User: The target is the UPF0102 protein Dester_0694 from Desulfurobacteriaceae, or possibly one domain of it.

Target sequence: MEESERKKKGELGEKIASRYLLKKGYFIIKKNYKSSFGEIDIIAFDETTKTLLFVEVRLRSENFQVNPLETVDYKKQERIRKTALKFLSKIKFPYESIRFDVIGIIDQKGKLKIDHVEDAF

Starting minibinder, 89 residues: MDEKLKRLREEYEERLSEILPEGELARGIRRNIIALFRNSFTKEFFIEIGKELIEQIVEVAEEEPSPENERNAKRAIKVLEAVIAELKD

Predicted structure:
């Protein structure tokens, strides 16, 4: 039950982030990319800068004060970086740079706000 | 690059602003279709990612329903489906 609810929240967050990215004109290459090292929620591409985006999605509540645990901790950052390297080793795609972003989705009593942190780590 | 895909890109890329002229959703969709054409070196890649893009367009139009968004989504899906059908032929 708790795992099922966590999975539903993750899927909702990824859908909201995907819609945001589409409206901004980002090209989504892959969702829920997995490796033995970890997972990446969304892999997207900014055609204008030729930049691959490796995106971590976080669903947050604004009722919390700034919580240090809501940042992507170093262990998770390392897993994401290793997973991104695996992706890059397997794909032939004309990118010129890569970036690691965080999209925070803030639930304000039913209103959703997007906080897109570019180059977050 | 697949020759049929190259021709379809040339046919549609300049016409997209006429097909999807106005709105924030239309602009995002145009950029995505252009990126799909520019970064699809095989028809298999275009077909796979194009089907995913169709699903994303449906979801966005359902989240923000309006006559304009419905029209833009329908037009975009028609383009993607036509190209996919041509590539499968």

What is the site like?

Advisor: It has a hydrophobic middle around the target's L22 and F27. On one side, a target helix presents S18 and the positively charged K15, R19 and K23; on the other, target loops carry E47, T48, K92, F93 and P94. The binder meets this surface mainly with its second and third helices. All structures and outcomes here are computed predictions, and none comes from an experiment.

User: What does the first trial, E59Q in the binder's third helix, do?

Advisor: Predicted binding is essentially unchanged, so the starting design remains the parent sequence, the one on which the next swap is made. Glutamate only grazes the target's K15 and R19. Neutral glutamine rests against K15, and binder E64 gains a salt bridge to target R19, but these shifts bring no net advantage.

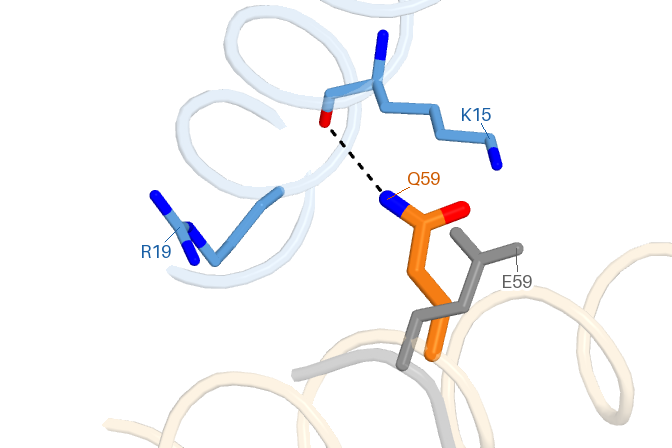
E59Q beside target K15 and R19, with the old side chain gray, the new one orange and target residues blue. Here and below, any dashes link polar atoms that lie close in one sampled model; some don't hold up in repeat predictions, and the text doesn't count them.

User: And N39G, in the second helix?

Advisor: The modelled interaction gets stronger, and N39G joins the parent sequence. Asparagine hydrogen-bonds to target E47 and lies against F93, whereas glycine only skims the target loop from K92 to P94. Binder A35 and R38 now settle against target E47, although R38 also nears the like-charged target K50. Removing the side chain may let the helix sit more snugly, outweighing the lost hydrogen bond.

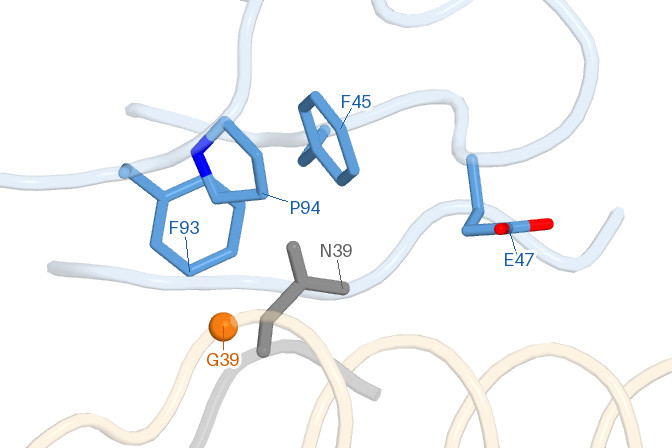
N39G with target F45, E47, F93 and P94.

User: What about L36E, on the same helix?

Advisor: It is predicted to diminish binding sharply. Leucine lies against the ring of target F27, and with glutamate there the binder cannot be placed reliably. Burying a charge on this hydrophobic patch is probably too costly.

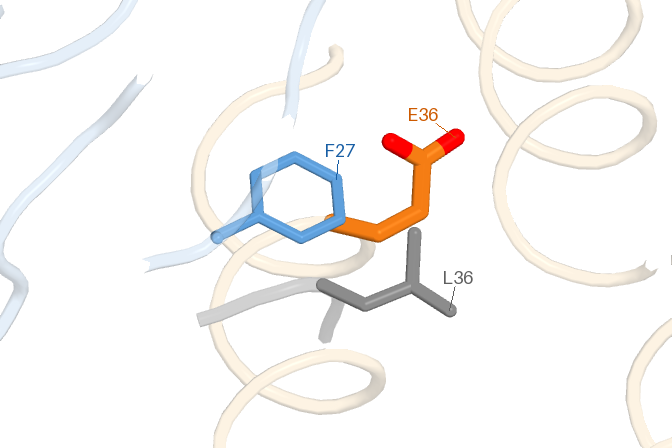
L36E next to target F27.

User: How does E64V, in the loop after the third helix, fare?

Advisor: The calculation disfavors it. Glutamate leans on target K23 and forms a salt bridge with it. Valine cannot pair with that charge, which may explain the loss, though the variant's position on the target is uncertain.

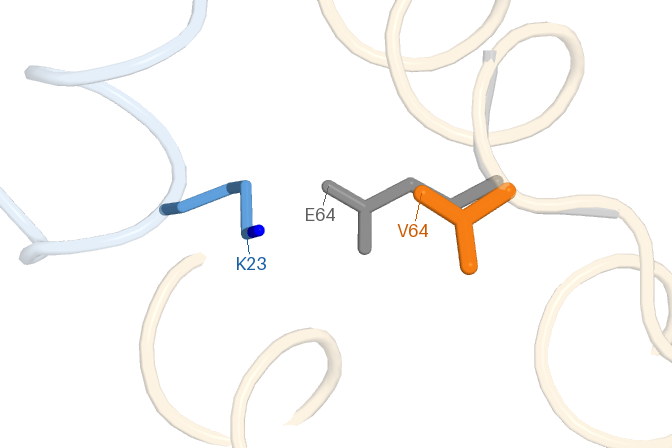
E64V near target K23, with the variant laid onto the earlier design's pose.

User: What happens with L53E in the third helix?

Advisor: The modelled interaction gets much weaker, and no dependable arrangement of the complex emerges. Leucine only brushes target L22, too little contact to explain so large an effect. It may help hold the binder's own helices together, a role ill suited to a charged residue.

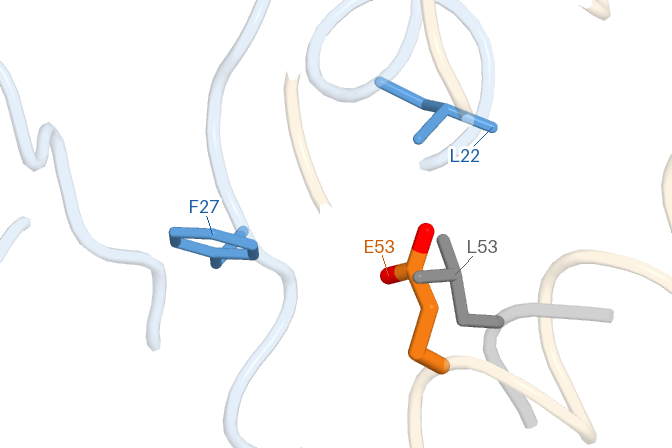
L53E with target L22 and F27.

User: Returning to position 59, what does E59D do?

Advisor: This swap is predicted to boost binding greatly, making N39G/E59D the parent sequence. Where glutamate hardly engages target K15 and R19, aspartate sits against both and forms a salt bridge with R19. Binder Q56 also gains hydrogen bonds to the side chain and backbone of target S18. The charge is the same, so the shorter side chain seems to position it better.

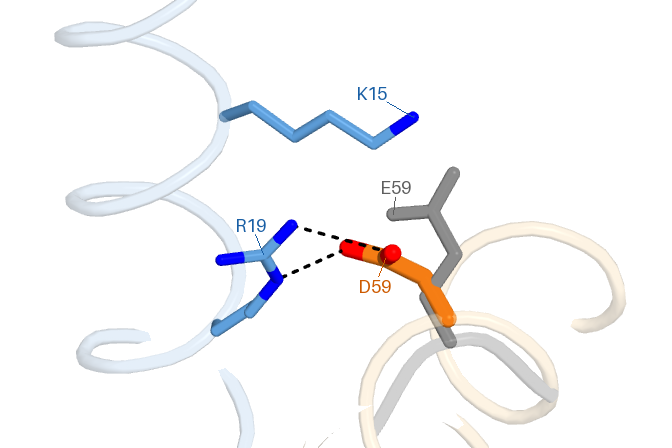
E59D beside target K15 and R19.

User: And Q56Y, a helical turn away?

Advisor: It is strongly disfavored by the calculation. Glutamine hydrogen-bonds to target S18 while resting on L22, but the tyrosine variant has no trustworthy placement. A bulky ring probably cannot reproduce the amide's bonding in that space.

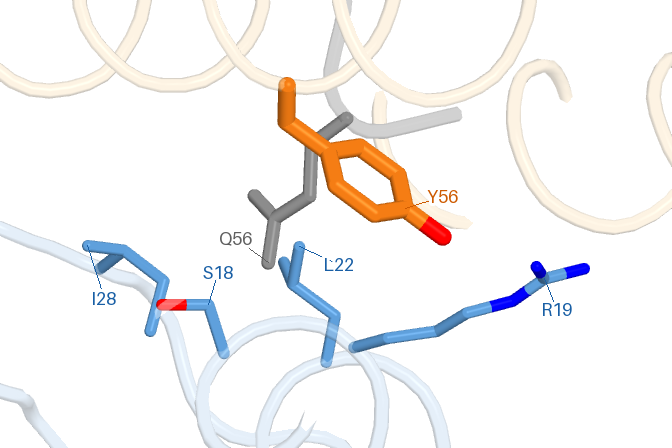
Q56Y among target S18, R19, L22 and I28.

User: What comes of F41W, in the loop between the second and third helices?

Advisor: Predicted binding falls steeply. Phenylalanine lies along target K92, whereas tryptophan meets target F45 and E47, and the whole binder shifts. New contacts form, including binder I29 with target L22, but binder R31 leaves target G25 and T48, and binder I34 leaves target E47. The larger ring apparently does not fit the original arrangement.

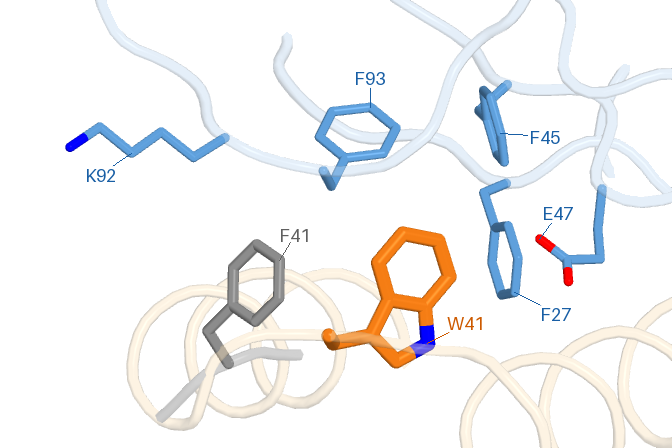
F41W with target F27, F45, E47, K92 and F93.

User: How about F41D?

Advisor: The modelled interaction gets weaker, though less so than with tryptophan. Aspartate scarcely reaches target K92 and makes no salt bridge despite its opposite charge, while binder Q56 loses its bond to the side chain of target S18. Phenylalanine's nonpolar surface seems the better match for the lysine's long hydrocarbon stem.

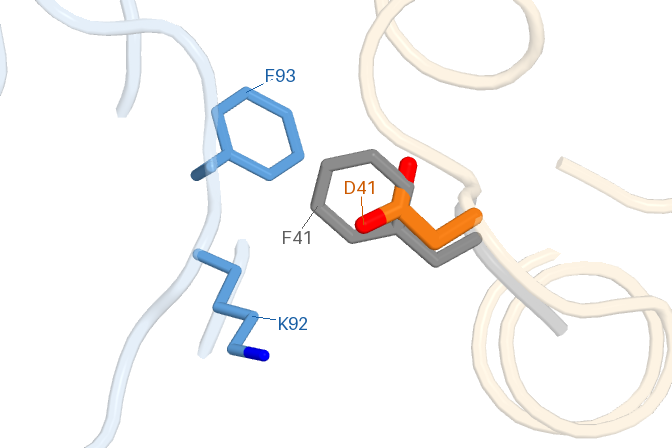
F41D near target K92 and F93.

User: What is the effect of L25D in the second helix?

Advisor: It is expected to diminish binding severely. Leucine contacts target L22; aspartate instead forms salt bridges with target R19 and K23, and the binder moves. Binder E24 loses target K23, and binder R31 loses target G25 and T48. Even with gains elsewhere, such as binder F41 on target F27, the new charge pairs appear to come at the price of a better overall fit.

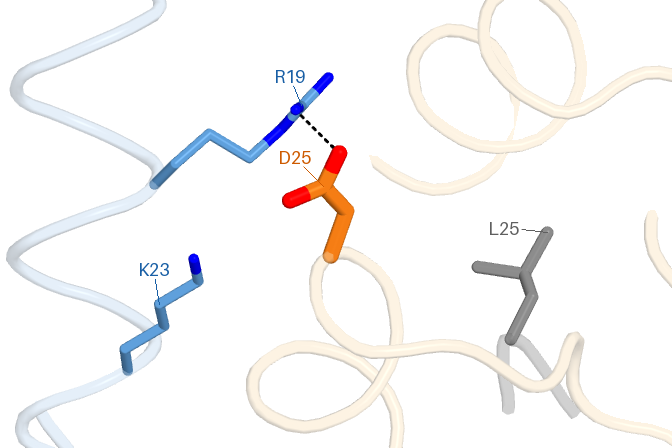
L25D with target R19 and K23, the old binder laid onto the new pose.

User: What does D59N do?

Advisor: The calculation disfavors it heavily. Asparagine is about the size of aspartate but neutral, so it loses the salt bridge to target R19 and keeps only a glancing contact with K15. Binder Q56 also lets go of the target's S18 backbone. Taken with the glutamate and glutamine results, this suggests that position 59 benefits from short reach and negative charge together.

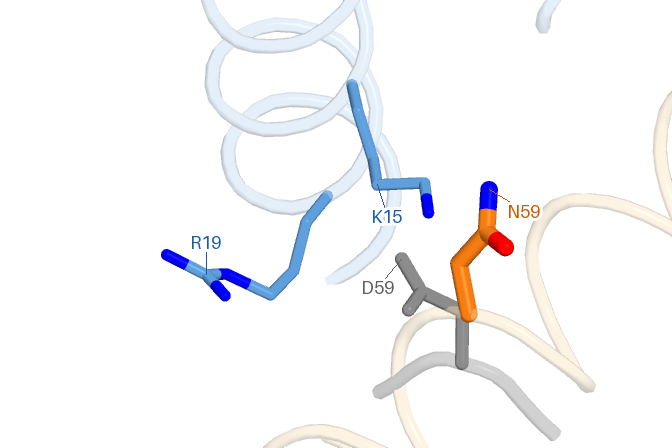
D59N beside target K15 and R19.

User: And R31L in the second helix?

Advisor: This one is favored by the calculation, and the parent sequence becomes R31L/N39G/E59D. Leucine covers target G25 and T48 just as arginine does. Binder A35 and R38 lose some packing against target E47, and binder Q56 loses its bond to the side chain of target S18, so the contacts do not explain the gain. Shedding a positive charge near a lysine-rich surface may help.

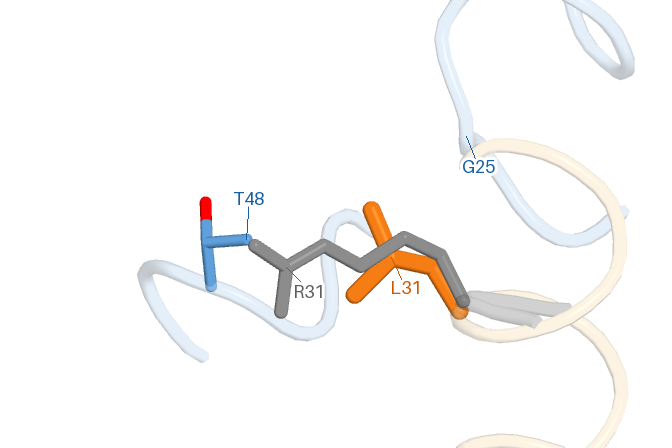
R31L with target G25 and T48.

User: How does L36V turn out?

Advisor: The modelled interaction gets far weaker. Valine still touches target F27, but binder L25 and N32 no longer nestle against target L22, although N32 gains a hydrogen bond to its backbone. Binder Q56 loses its bond to the target's S18 backbone. The shorter, beta-branched side chain may alter how the whole helix sits.

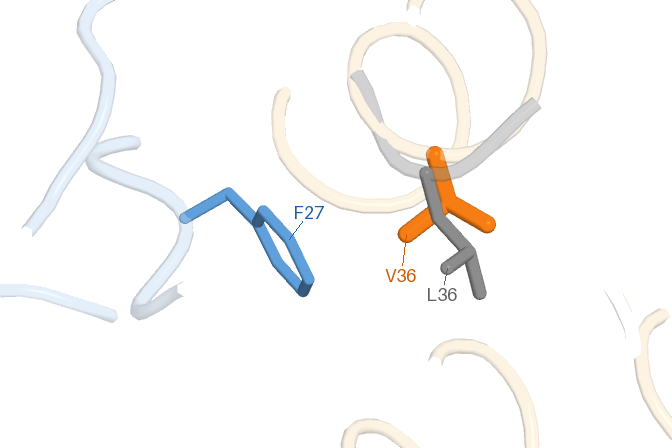
L36V next to target F27.

User: What about N32I, also in the second helix?

Advisor: A large drop in binding is predicted. Asparagine fits against target L22 and F27 and hydrogen-bonds to the backbone of Y26. Isoleucine touches all of these and target G25, but its side chain cannot make that bond, and the salt bridge from binder R38 to target E47 disappears too. Extra nonpolar contact seems a poor substitute for a polar anchor.

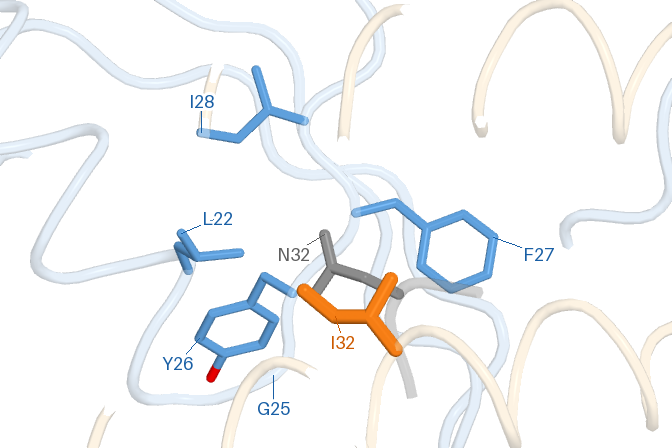
N32I among target L22, G25, Y26, F27 and I28.

User: What happens with L31A?

Advisor: It is predicted to diminish binding. Alanine keeps leucine's contact with target G25 but falls short of T48, and the return of binder Q56's bond to the side chain of target S18 does not compensate. Position 31 seems to do best when it is both uncharged and long enough to span that gap.

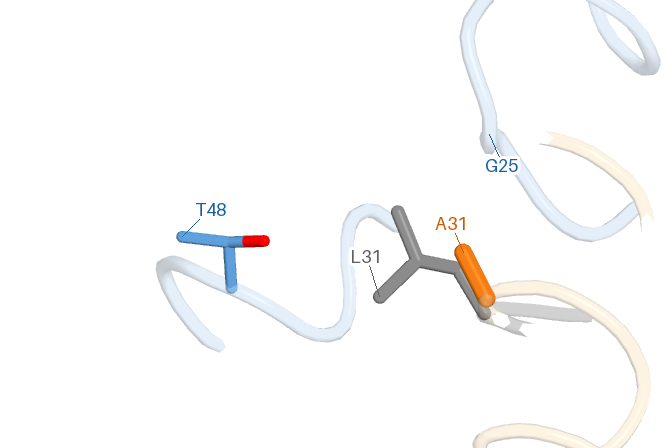
L31A with target G25 and T48.

User: And L36Y?

Advisor: Tyrosine is strongly disfavored by the calculation. Like leucine, it meets target F27, but binder E24 and E64 lose their packing on target K23, and binder F41 trades target K92 for F93. The added bulk plausibly disturbs the fit out to the edges of the site.

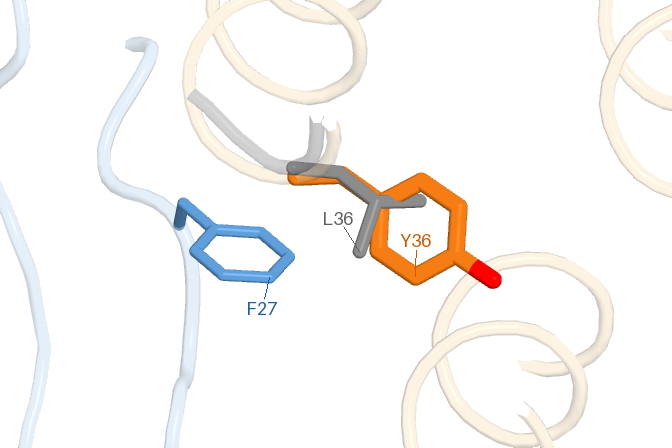
L36Y next to target F27.

User: What does V60E in the third helix do?

Advisor: The modelled interaction weakens greatly, and the binder's placement becomes unreliable. Valine tucks among target R19, L22 and K23. Although the arginine and lysine might seem to invite an acid, this spot is probably a nonpolar niche formed by their stems and the leucine.

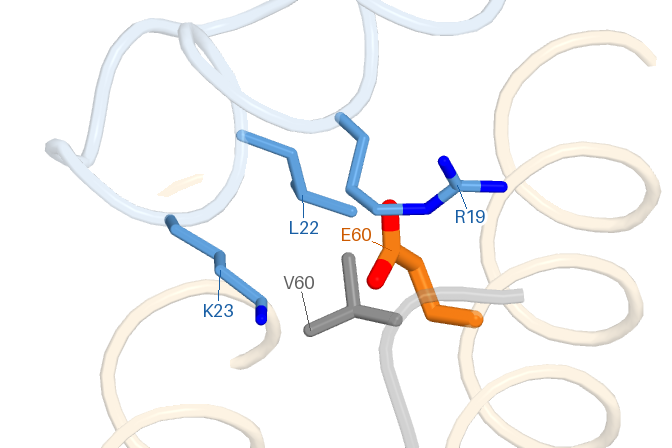
V60E among target R19, L22 and K23.

User: Which design is best overall?

Advisor: It is R31L/N39G/E59D, whose predicted binding is much stronger than the starting design's and whose interface is modelled with confidence.

Final sequence: MDEKLKRLREEYEERLSEILPEGELARGIRLNIIALFRGSFTKEFFIEIGKELIEQIVDVAEEEPSPENERNAKRAIKVLEAVIAELKD

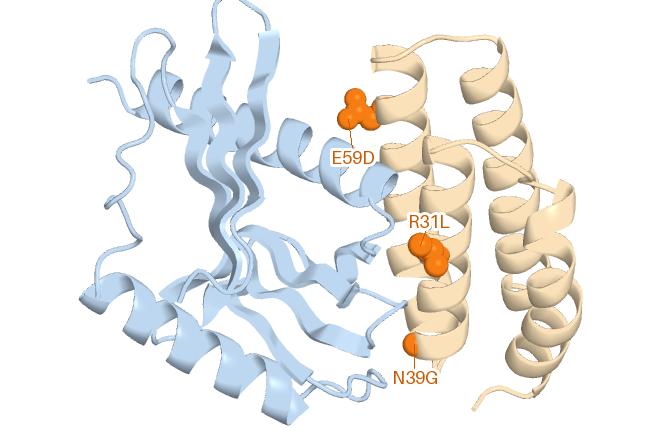
The whole final complex, with the target pale blue, the binder pale orange and the changes R31L/N39G/E59D as orange spheres.

User: What does this target want from a binder?

Advisor: The predictions favor a closely fitted hydrophobic center, with binder L36 on target F27 and binder L25 and V60 on target L22. Leucine at 36 beats the smaller, larger and charged alternatives tried. Beside this center, they favor amides that bond to the target's backbone: binder N32 to Y26, and binder Q56 to S18.

Along the target's basic helix, they favor acids at particular spots, with a short aspartate at binder position 59 pairing with target K15 and R19, and binder E64 with target K23. Toward the target's loops, they favor leucine at binder position 31, glycine over asparagine at 39, and phenylalanine at 41.

They argue against acids at binder positions 25, 36, 41, 53 and 60, bulkier rings at 36, 41 and 56, and giving up the amide at 32 or the negative charge of D59 or E64.